Designing a nanobody against PqqD

The target is bacterial coenzyme PQQ synthesis protein D (PqqD): MRRKINKNDNLLELIPLKNEKFDWKINEEGLVQVIILRNSMLDRIVRVFFNTPKFMKIDLDKYGSFIWNCIDGTKNIEEIGQKFKEKFGEEVEPLYERLVTYINILRNNKFIKLVKESDIND

The starting nanobody, numbered sequentially along its chain: QVQLVESGGGSVQAGGSLRLSCAASGSISSLKYMGWFRQAPGKEREGVAALFTGGFLTYYANSVKGRFTVSLDNAKNTVYLQMNSLKPEDTALYYCAAIDKDLGLPLSPDDFDYWGQGTQVTVSA

Predicted structure:
């Protein structure tokens, strides 16, 4: 019997999926850069009044980039954590605390969504 | 309350480097984002660089990308802006800013609640 996603007690079993509304690329340093398009009516007004750019670019560091590249719809957060530890060893401890924090940042900013394995179609 | 104090400004010739510091004090354990804005005379305040205090990501204005680096020393509660390859158009009053909310990435001055007094950077040709 699966539980609803509610606090963080089931988080490690969830599978992150990149939000297709955001483009991303590898920058000149080999790190991931996520691209934000600001084009809502409010964003247009802000751009005109505050001269802010239409596109914003978010640079991920080496840890963030590695985790981003693991987000391919085939691994839950626990499995991503195991690969993260395998790649970087002790320097990423406390592993799951840091990973969960980062995943929550990505989810809260809509760069990813979290799904149960049973909810994956295709 | 949160207090932000900038330092490290000054005058430098084009091509030079400066490092700005912003020390945070007060109720700082809840700060989520910190960053730098700048304002040149006759222009609007614009974003320069920002980071999440927990690590993993930073973001920069296109005009400074590759030349400026924002970083955080959690032990000292201090955010830095390393400015390399400075150009005369980088001349501005630089402000440190912070916010203790995570309502999405803060991208404009209106998204930040706490501000320093600013430190002047002047780059001569």
């Amino acid at each position: 019997m699966r539980r609803k996603i509610n606090k963080n007690d089931n988080l490690l079993e969830l599978i992150p999926l990149k939000n297709e509304k955001f483009d991303w690329k590898i920058n000149e340093e080999g790190l991931v850069q996520v691209i934000i398009l600001r084009n809502s009516m409010l964003d247009r007004i802000v751009r005109v009044f505050f001269n802010t750019p239409k596109f914003m670019k978010i640079d991920l560091d080496k840890y963030g980039s590695f985790i981003w590249n693991c987000i391919d719809g085939t691994k839950n957060i626990e499995e991503i954590g195991q690969k993260f530890k395998e790649k970087f060893g002790e320097e990423v401890e406390p592993l799951y605390e840091r990973l969960v924090t980062y995943i929550n940042i990505l989810r809260n900013n809509k760069f990813i969504k979290l799904v149960k394995e049973s909810d994956i179609n295709d | 309350q949160v207090q932000l104090v900038e330092s490290g400004g000054g005058s430098v010739q084009a091509g030079g480097s400066l490092r700005l510091s912003c020390a945070a004090s007060g109720s700082i354990s809840s700060l989520k984002y910190m960053g730098w804005f700048r304002q040149a005379p006759g222009k609007e305040r614009e974003g320069v660089a920002a980071l999440f205090t927990g690590g993993f990501l930073t973001y920069y204005a296109n005009s400074v990308k590759g030349r400026f680096t924002v970083s955080l020393d959690n032990a000292k509660n201090t955010v830095y802006l390393q400015m390399n390859s400075l150009k005369p158009e980088d001349t501005a009053l630089y402000y440190c800013a912070a916010i203790d909310k995570d309502l999405g990435l803060p991208l404009s001055p209106d998204d930040f609640d706490y501000w320093g007094q600013g430190t002047q950077v002047t780059v001569s040709a």

Every structure and every change in binding described here is predicted by computation, not measured.

With the starting nanobody as the baseline, what happens on making L57Y/S108N, in CDR2 and CDR3?

Prediction: binding weakens greatly. In the baseline, binder L57 rests against target I58, while binder S108 has no stable partner. The candidate cannot be placed on the target with confidence, and this pair alone cannot tell us which mutation is responsible.

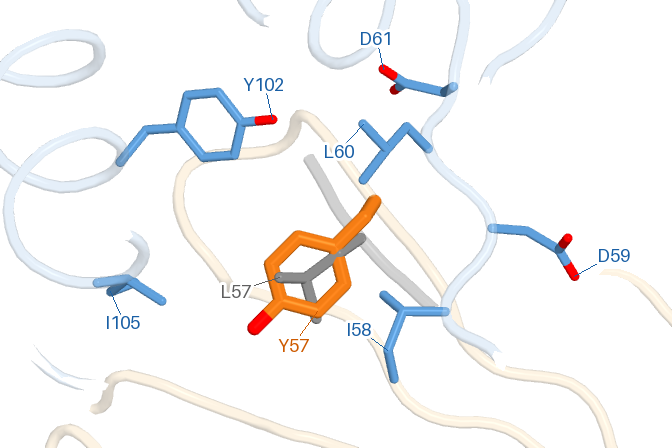
L57Y near target I58, L60, Y102 and I105, with the old side chain in gray, the new in orange and the target's residues in blue. Here and below, any dashes link polar atoms that lie close in one sampled model; a bond that most other predictions lack is treated as absent in the text.

What about T58D/D102S, which adds an aspartate to CDR2 and removes one from CDR3?

Prediction: the pair is harmful. Binder T58 shares a backbone-to-backbone hydrogen bond with target D59, and binder D102 only grazes target N108. An aspartate at 58 might be repelled by D59, but no reliable pose emerges, and neither mutation is tested separately.

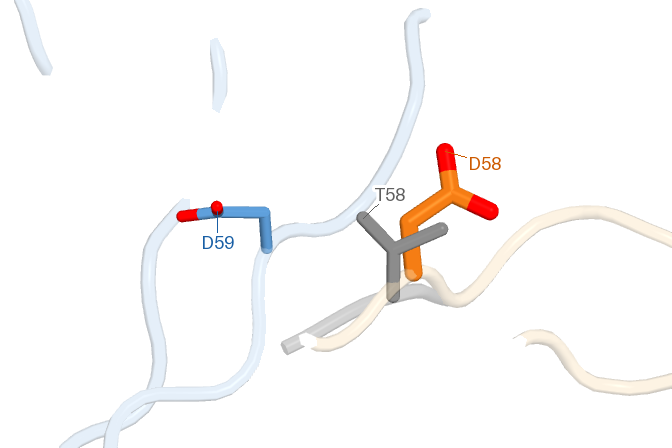
T58D beside target D59.

How does F56W/L107E fare, with a larger ring in CDR2 and an acid in CDR3?

Prediction: it is very harmful. Binder F56 nestles among target Y63, G64, I67, R98 and Y102, with its backbone hydrogen-bonded to D61, and binder L107 lies against target M56. Tryptophan may crowd the first site and glutamate may suit the nonpolar second one poorly, though the candidate's pose is too uncertain to show either.

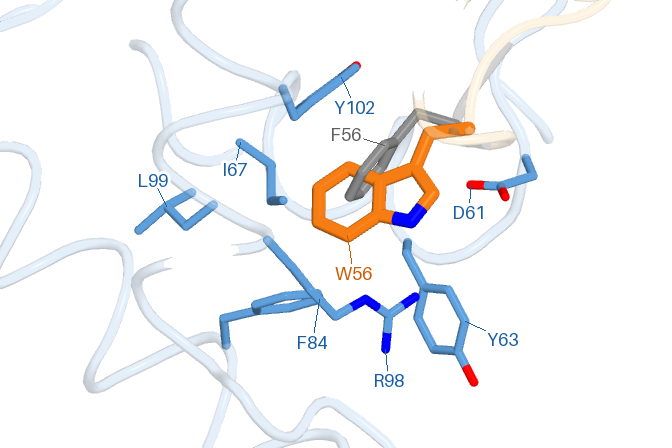
F56W, overlaid on the earlier pose, among target D61, Y63, I67, F84, R98 and Y102.

What does L57Y do on its own?

Prediction: it weakens binding sharply, again leaving no trustworthy pose. This mutation is therefore enough to account for the first candidate's outcome. Leucine offers target I58 pure hydrocarbon, whereas tyrosine brings a ring tipped with a hydroxyl that may find no partner there.

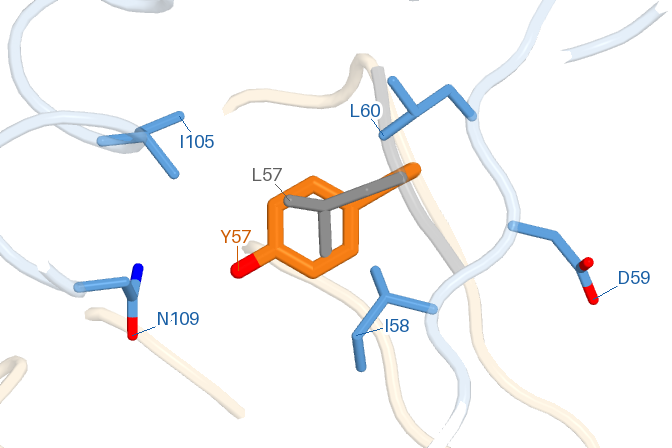
L57Y near target I58, L60 and I105.

And L57K, a flexible, charged side chain at the same position?

Prediction: this too weakens binding greatly. No dependable pose is found to show what replaces the leucine's contact with target I58. Target D59 and D61 are nearby, but the likely cost of putting a charge against a hydrophobic patch seems to outweigh any attraction to them.

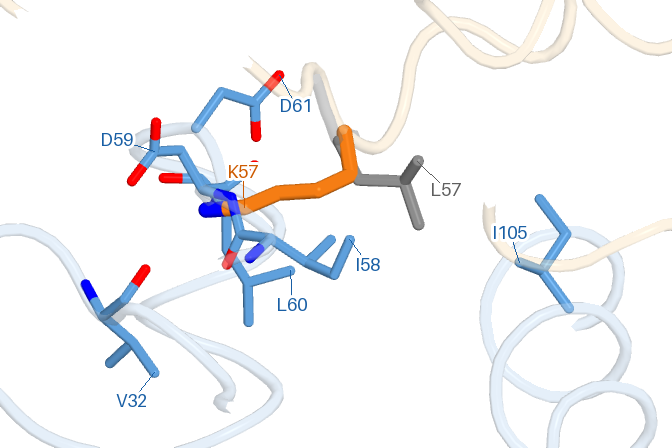
L57K, overlaid on the earlier pose, near target I58, D59, L60 and D61.

Earlier in CDR2, what is the effect of F52R?

Prediction: it does considerable harm. Binder F52 lies on T101 and I105, one turn apart on a target helix. Arginine trades a flat, nonpolar ring for a charged group that probably suits this surface poorly, although the candidate yields no credible pose to inspect.

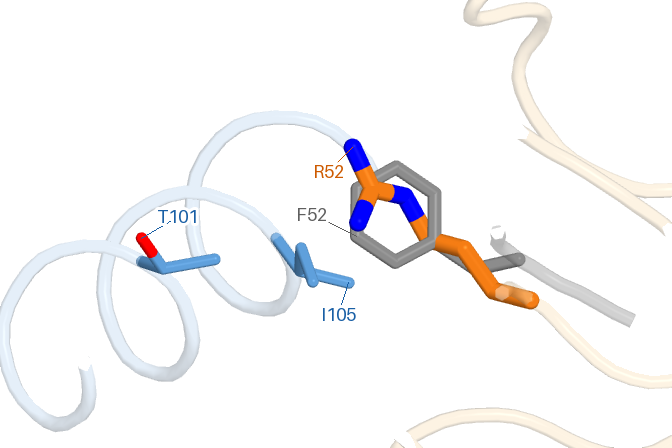
F52R beside target T101 and I105.

What happens with S108N alone?

Prediction: binding strengthens, and this candidate becomes the baseline. Where the serine had no lasting contact, binder N108 just brushes target T52. Elsewhere, binder Y59 and L107 both gain contact with target F55, and L107 leaves M56. The benefit may come from this resettling of hydrophobic side chains, since the asparagine itself touches so little.

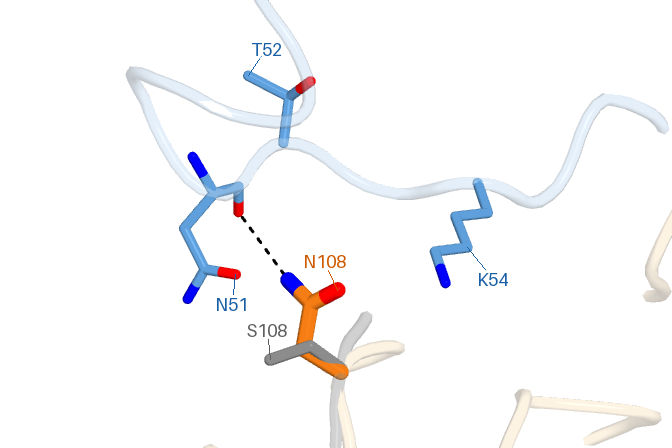
S108N near target N51, T52 and K54, with the old binder overlaid on the new pose.

Keeping S108N, what follows from G104R in CDR3?

Prediction: it weakens binding. Like the glycine, the arginine only skims target N109, but the binder shifts on the target. Binder L57 gains target L60, Y59 gains M56, and D102 forms a hydrogen bond to target N108, while Y59 and L107 both lose F55. New contacts need not add up to a better interface, and the loop may depend on glycine's small size or flexibility.

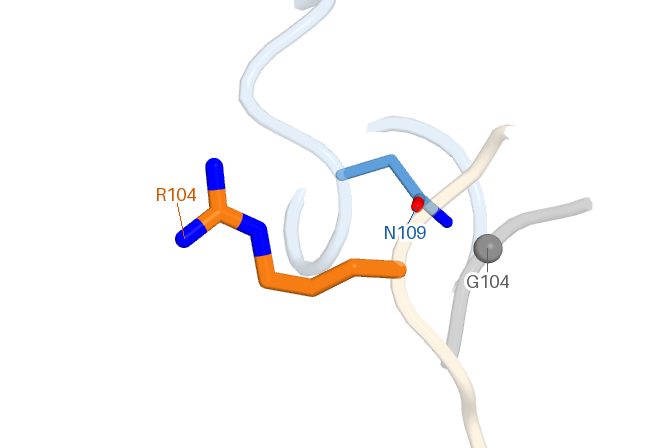
G104R beside target N109, with the old binder overlaid on the new pose.

What if two binder leucines become phenylalanines, in L57F/L107F?

Prediction: together they are harmful. Binder F57 keeps target I58 and also reaches L60, Y102 and I105. Binder F107, however, sits on target P53 and M56 instead of F55. Binder Y59 also loses F55, while N62 picks it up and L105 gains M56. The rearrangement around F55 may outweigh the broader packing at 57, but this candidate cannot separate the two.

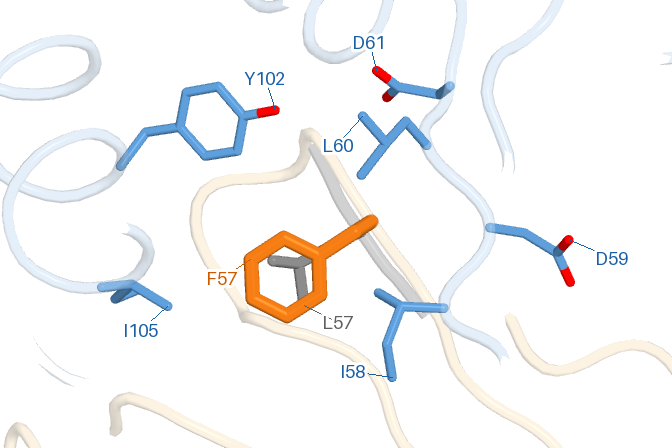
L57F among target I58, L60, Y102 and I105.

How does the binder respond to Y59V in CDR2?

Prediction: binding is much weaker. Binder Y59 spans target F55 and I58. Valine is hydrophobic but probably too short to bridge them, an explanation that stays tentative because the pose is unresolved.

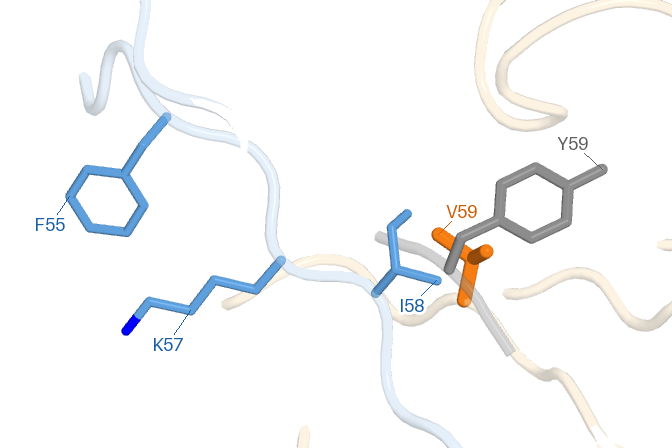
Y59V near target F55, K57 and I58.

What comes of introducing opposite charges with L57R/L107E?

Prediction: the combination is very harmful, and no convincing pose is found. The two leucines it replaces rest on target I58 and F55, respectively. Either charge could be at fault, and the outcome echoes the earlier candidates carrying L57K or L107E.

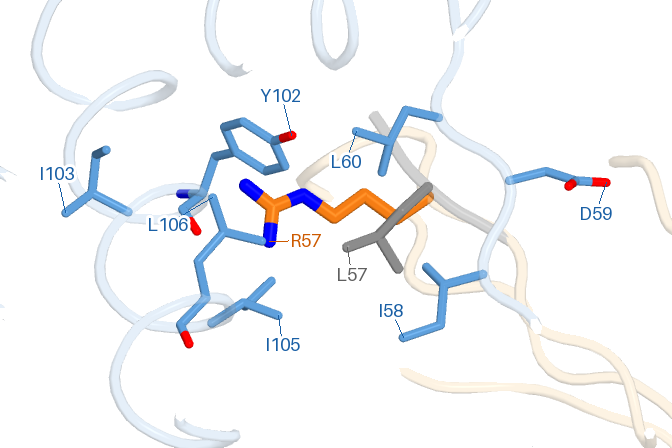
L57R, overlaid on the earlier pose, near target I58, L60, Y102 and I105.

What about L57F/L105I, one mutation in CDR2 and one in CDR3?

Prediction: binding strengthens greatly, and both mutations join S108N in the baseline. Binder F57 again extends from target I58 to L60, Y102 and I105. Binder L105 lay against target I58, N109 and F111; the isoleucine instead meets the target's own I105 and N109, with a backbone hydrogen bond to N109.

The ring plausibly fills a hydrophobic hollow between the target's strand and helix, with the isoleucine fitting alongside, but neither mutation is tested alone. The contrast with L57Y suggests that tyrosine's hydroxyl is the obstacle, more than its ring, though the surrounding sequences differ.

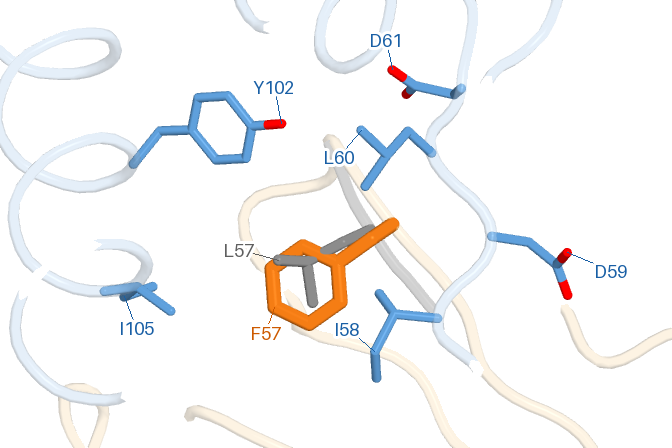
L57F surrounded by target I58, L60, Y102 and I105.

On this baseline, what does L107F do by itself?

Prediction: it weakens binding substantially. Binder L107 now touches target I36, P53 and F55. Phenylalanine keeps I36 but exchanges the other two for M56, and binder Y59 likewise moves from F55 to M56. The ring seems to disturb the packing around F55, which suggests that it also hurt the L57F/L107F candidate.

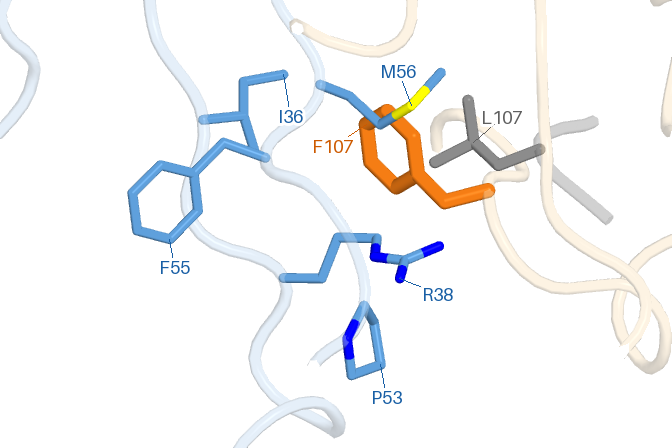
L107F near target I36, P53, F55 and M56.

What is the effect of F56M, which swaps a CDR2 ring for a flexible nonpolar chain?

Prediction: it is highly harmful. Methionine preserves the backbone hydrogen bonds to target D61 and the contacts with Y63, G64, I67, F84 and Y102, losing only R98. So small a change in contacts hardly explains so large an effect. A rigid, flat ring may simply fill this aromatic pocket more snugly.

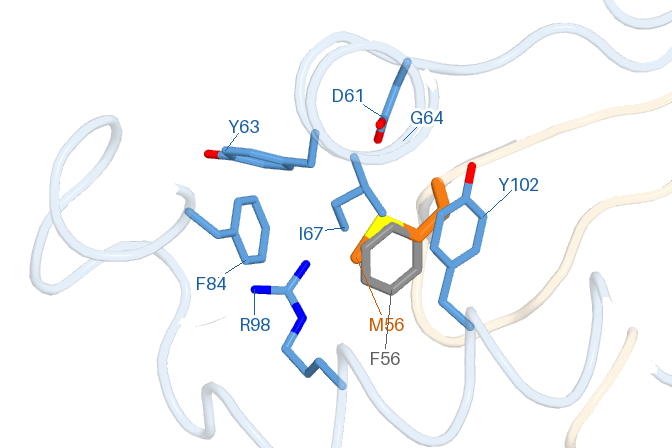
F56M among target Y63, G64, I67, F84, R98 and Y102.

How do the two conservative mutations F52Y/D102N fare?

Prediction: they weaken binding. Binder Y52 holds on to target I105 but loses T101, while binder N102 grazes T101 and I105 just as the aspartate did. The lost packing points toward the tyrosine, though removing the charge at 102 could also matter.

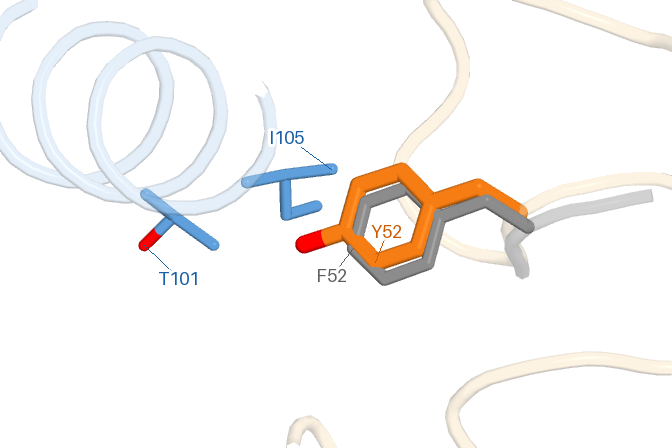
F52Y beside target T101 and I105.

The best design overall carries L57F/L105I/S108N. It is predicted to bind much more strongly than the starting nanobody, and its interface is modelled with confidence.

Its sequence is: QVQLVESGGGSVQAGGSLRLSCAASGSISSLKYMGWFRQAPGKEREGVAALFTGGFFTYYANSVKGRFTVSLDNAKNTVYLQMNSLKPEDTALYYCAAIDKDLGIPLNPDDFDYWGQGTQVTVSA

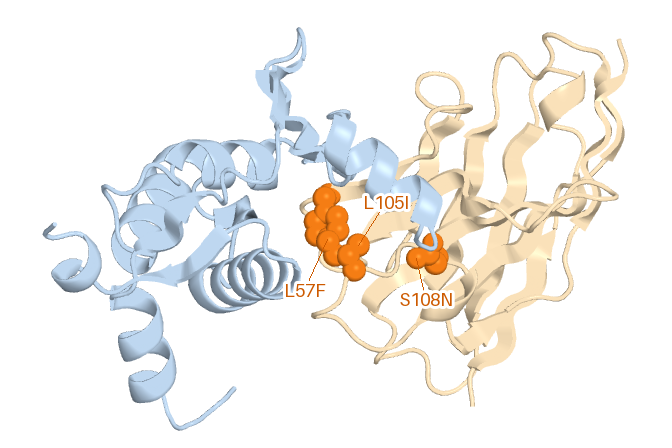
The final complex, with the target in pale blue, the binder in pale orange and the side chains that differ from the start as orange spheres.

So what does this target want from a binder? The predictions favor a largely hydrophobic face built on CDR2. Phenylalanine is preferred at binder 56, in the pocket formed by target Y63, G64, I67, F84, R98 and Y102, and at 52, against target T101 and I105. Another phenylalanine at 57 covers target I58, L60, Y102 and I105, and is favored in combination with isoleucine at binder 105. Binder Y59 and L107 share target F55, a contact both gain with asparagine at 108.

Polar contacts hold this face in register. The backbones of binder F56 and T58 pair with target D61 and D59, and framework K65 forms a salt bridge with D59. In CDR3, binder L103 packs against target N104 and N108 and makes backbone hydrogen bonds to N108 and N109, the latter also bonded by the backbone of binder I105.

The predictions argue against arginine at binder 52 or 104, lysine or tyrosine at 57, methionine at 56, valine at 59 and phenylalanine at 107. F52Y, F56W, L57R, T58D, D102S, D102N and L107E appear only in unfavorable pairs, so the case against each is less direct. Overall, the models favor nonpolar side chains matched in shape to each site, with charges kept off the hydrophobic patches.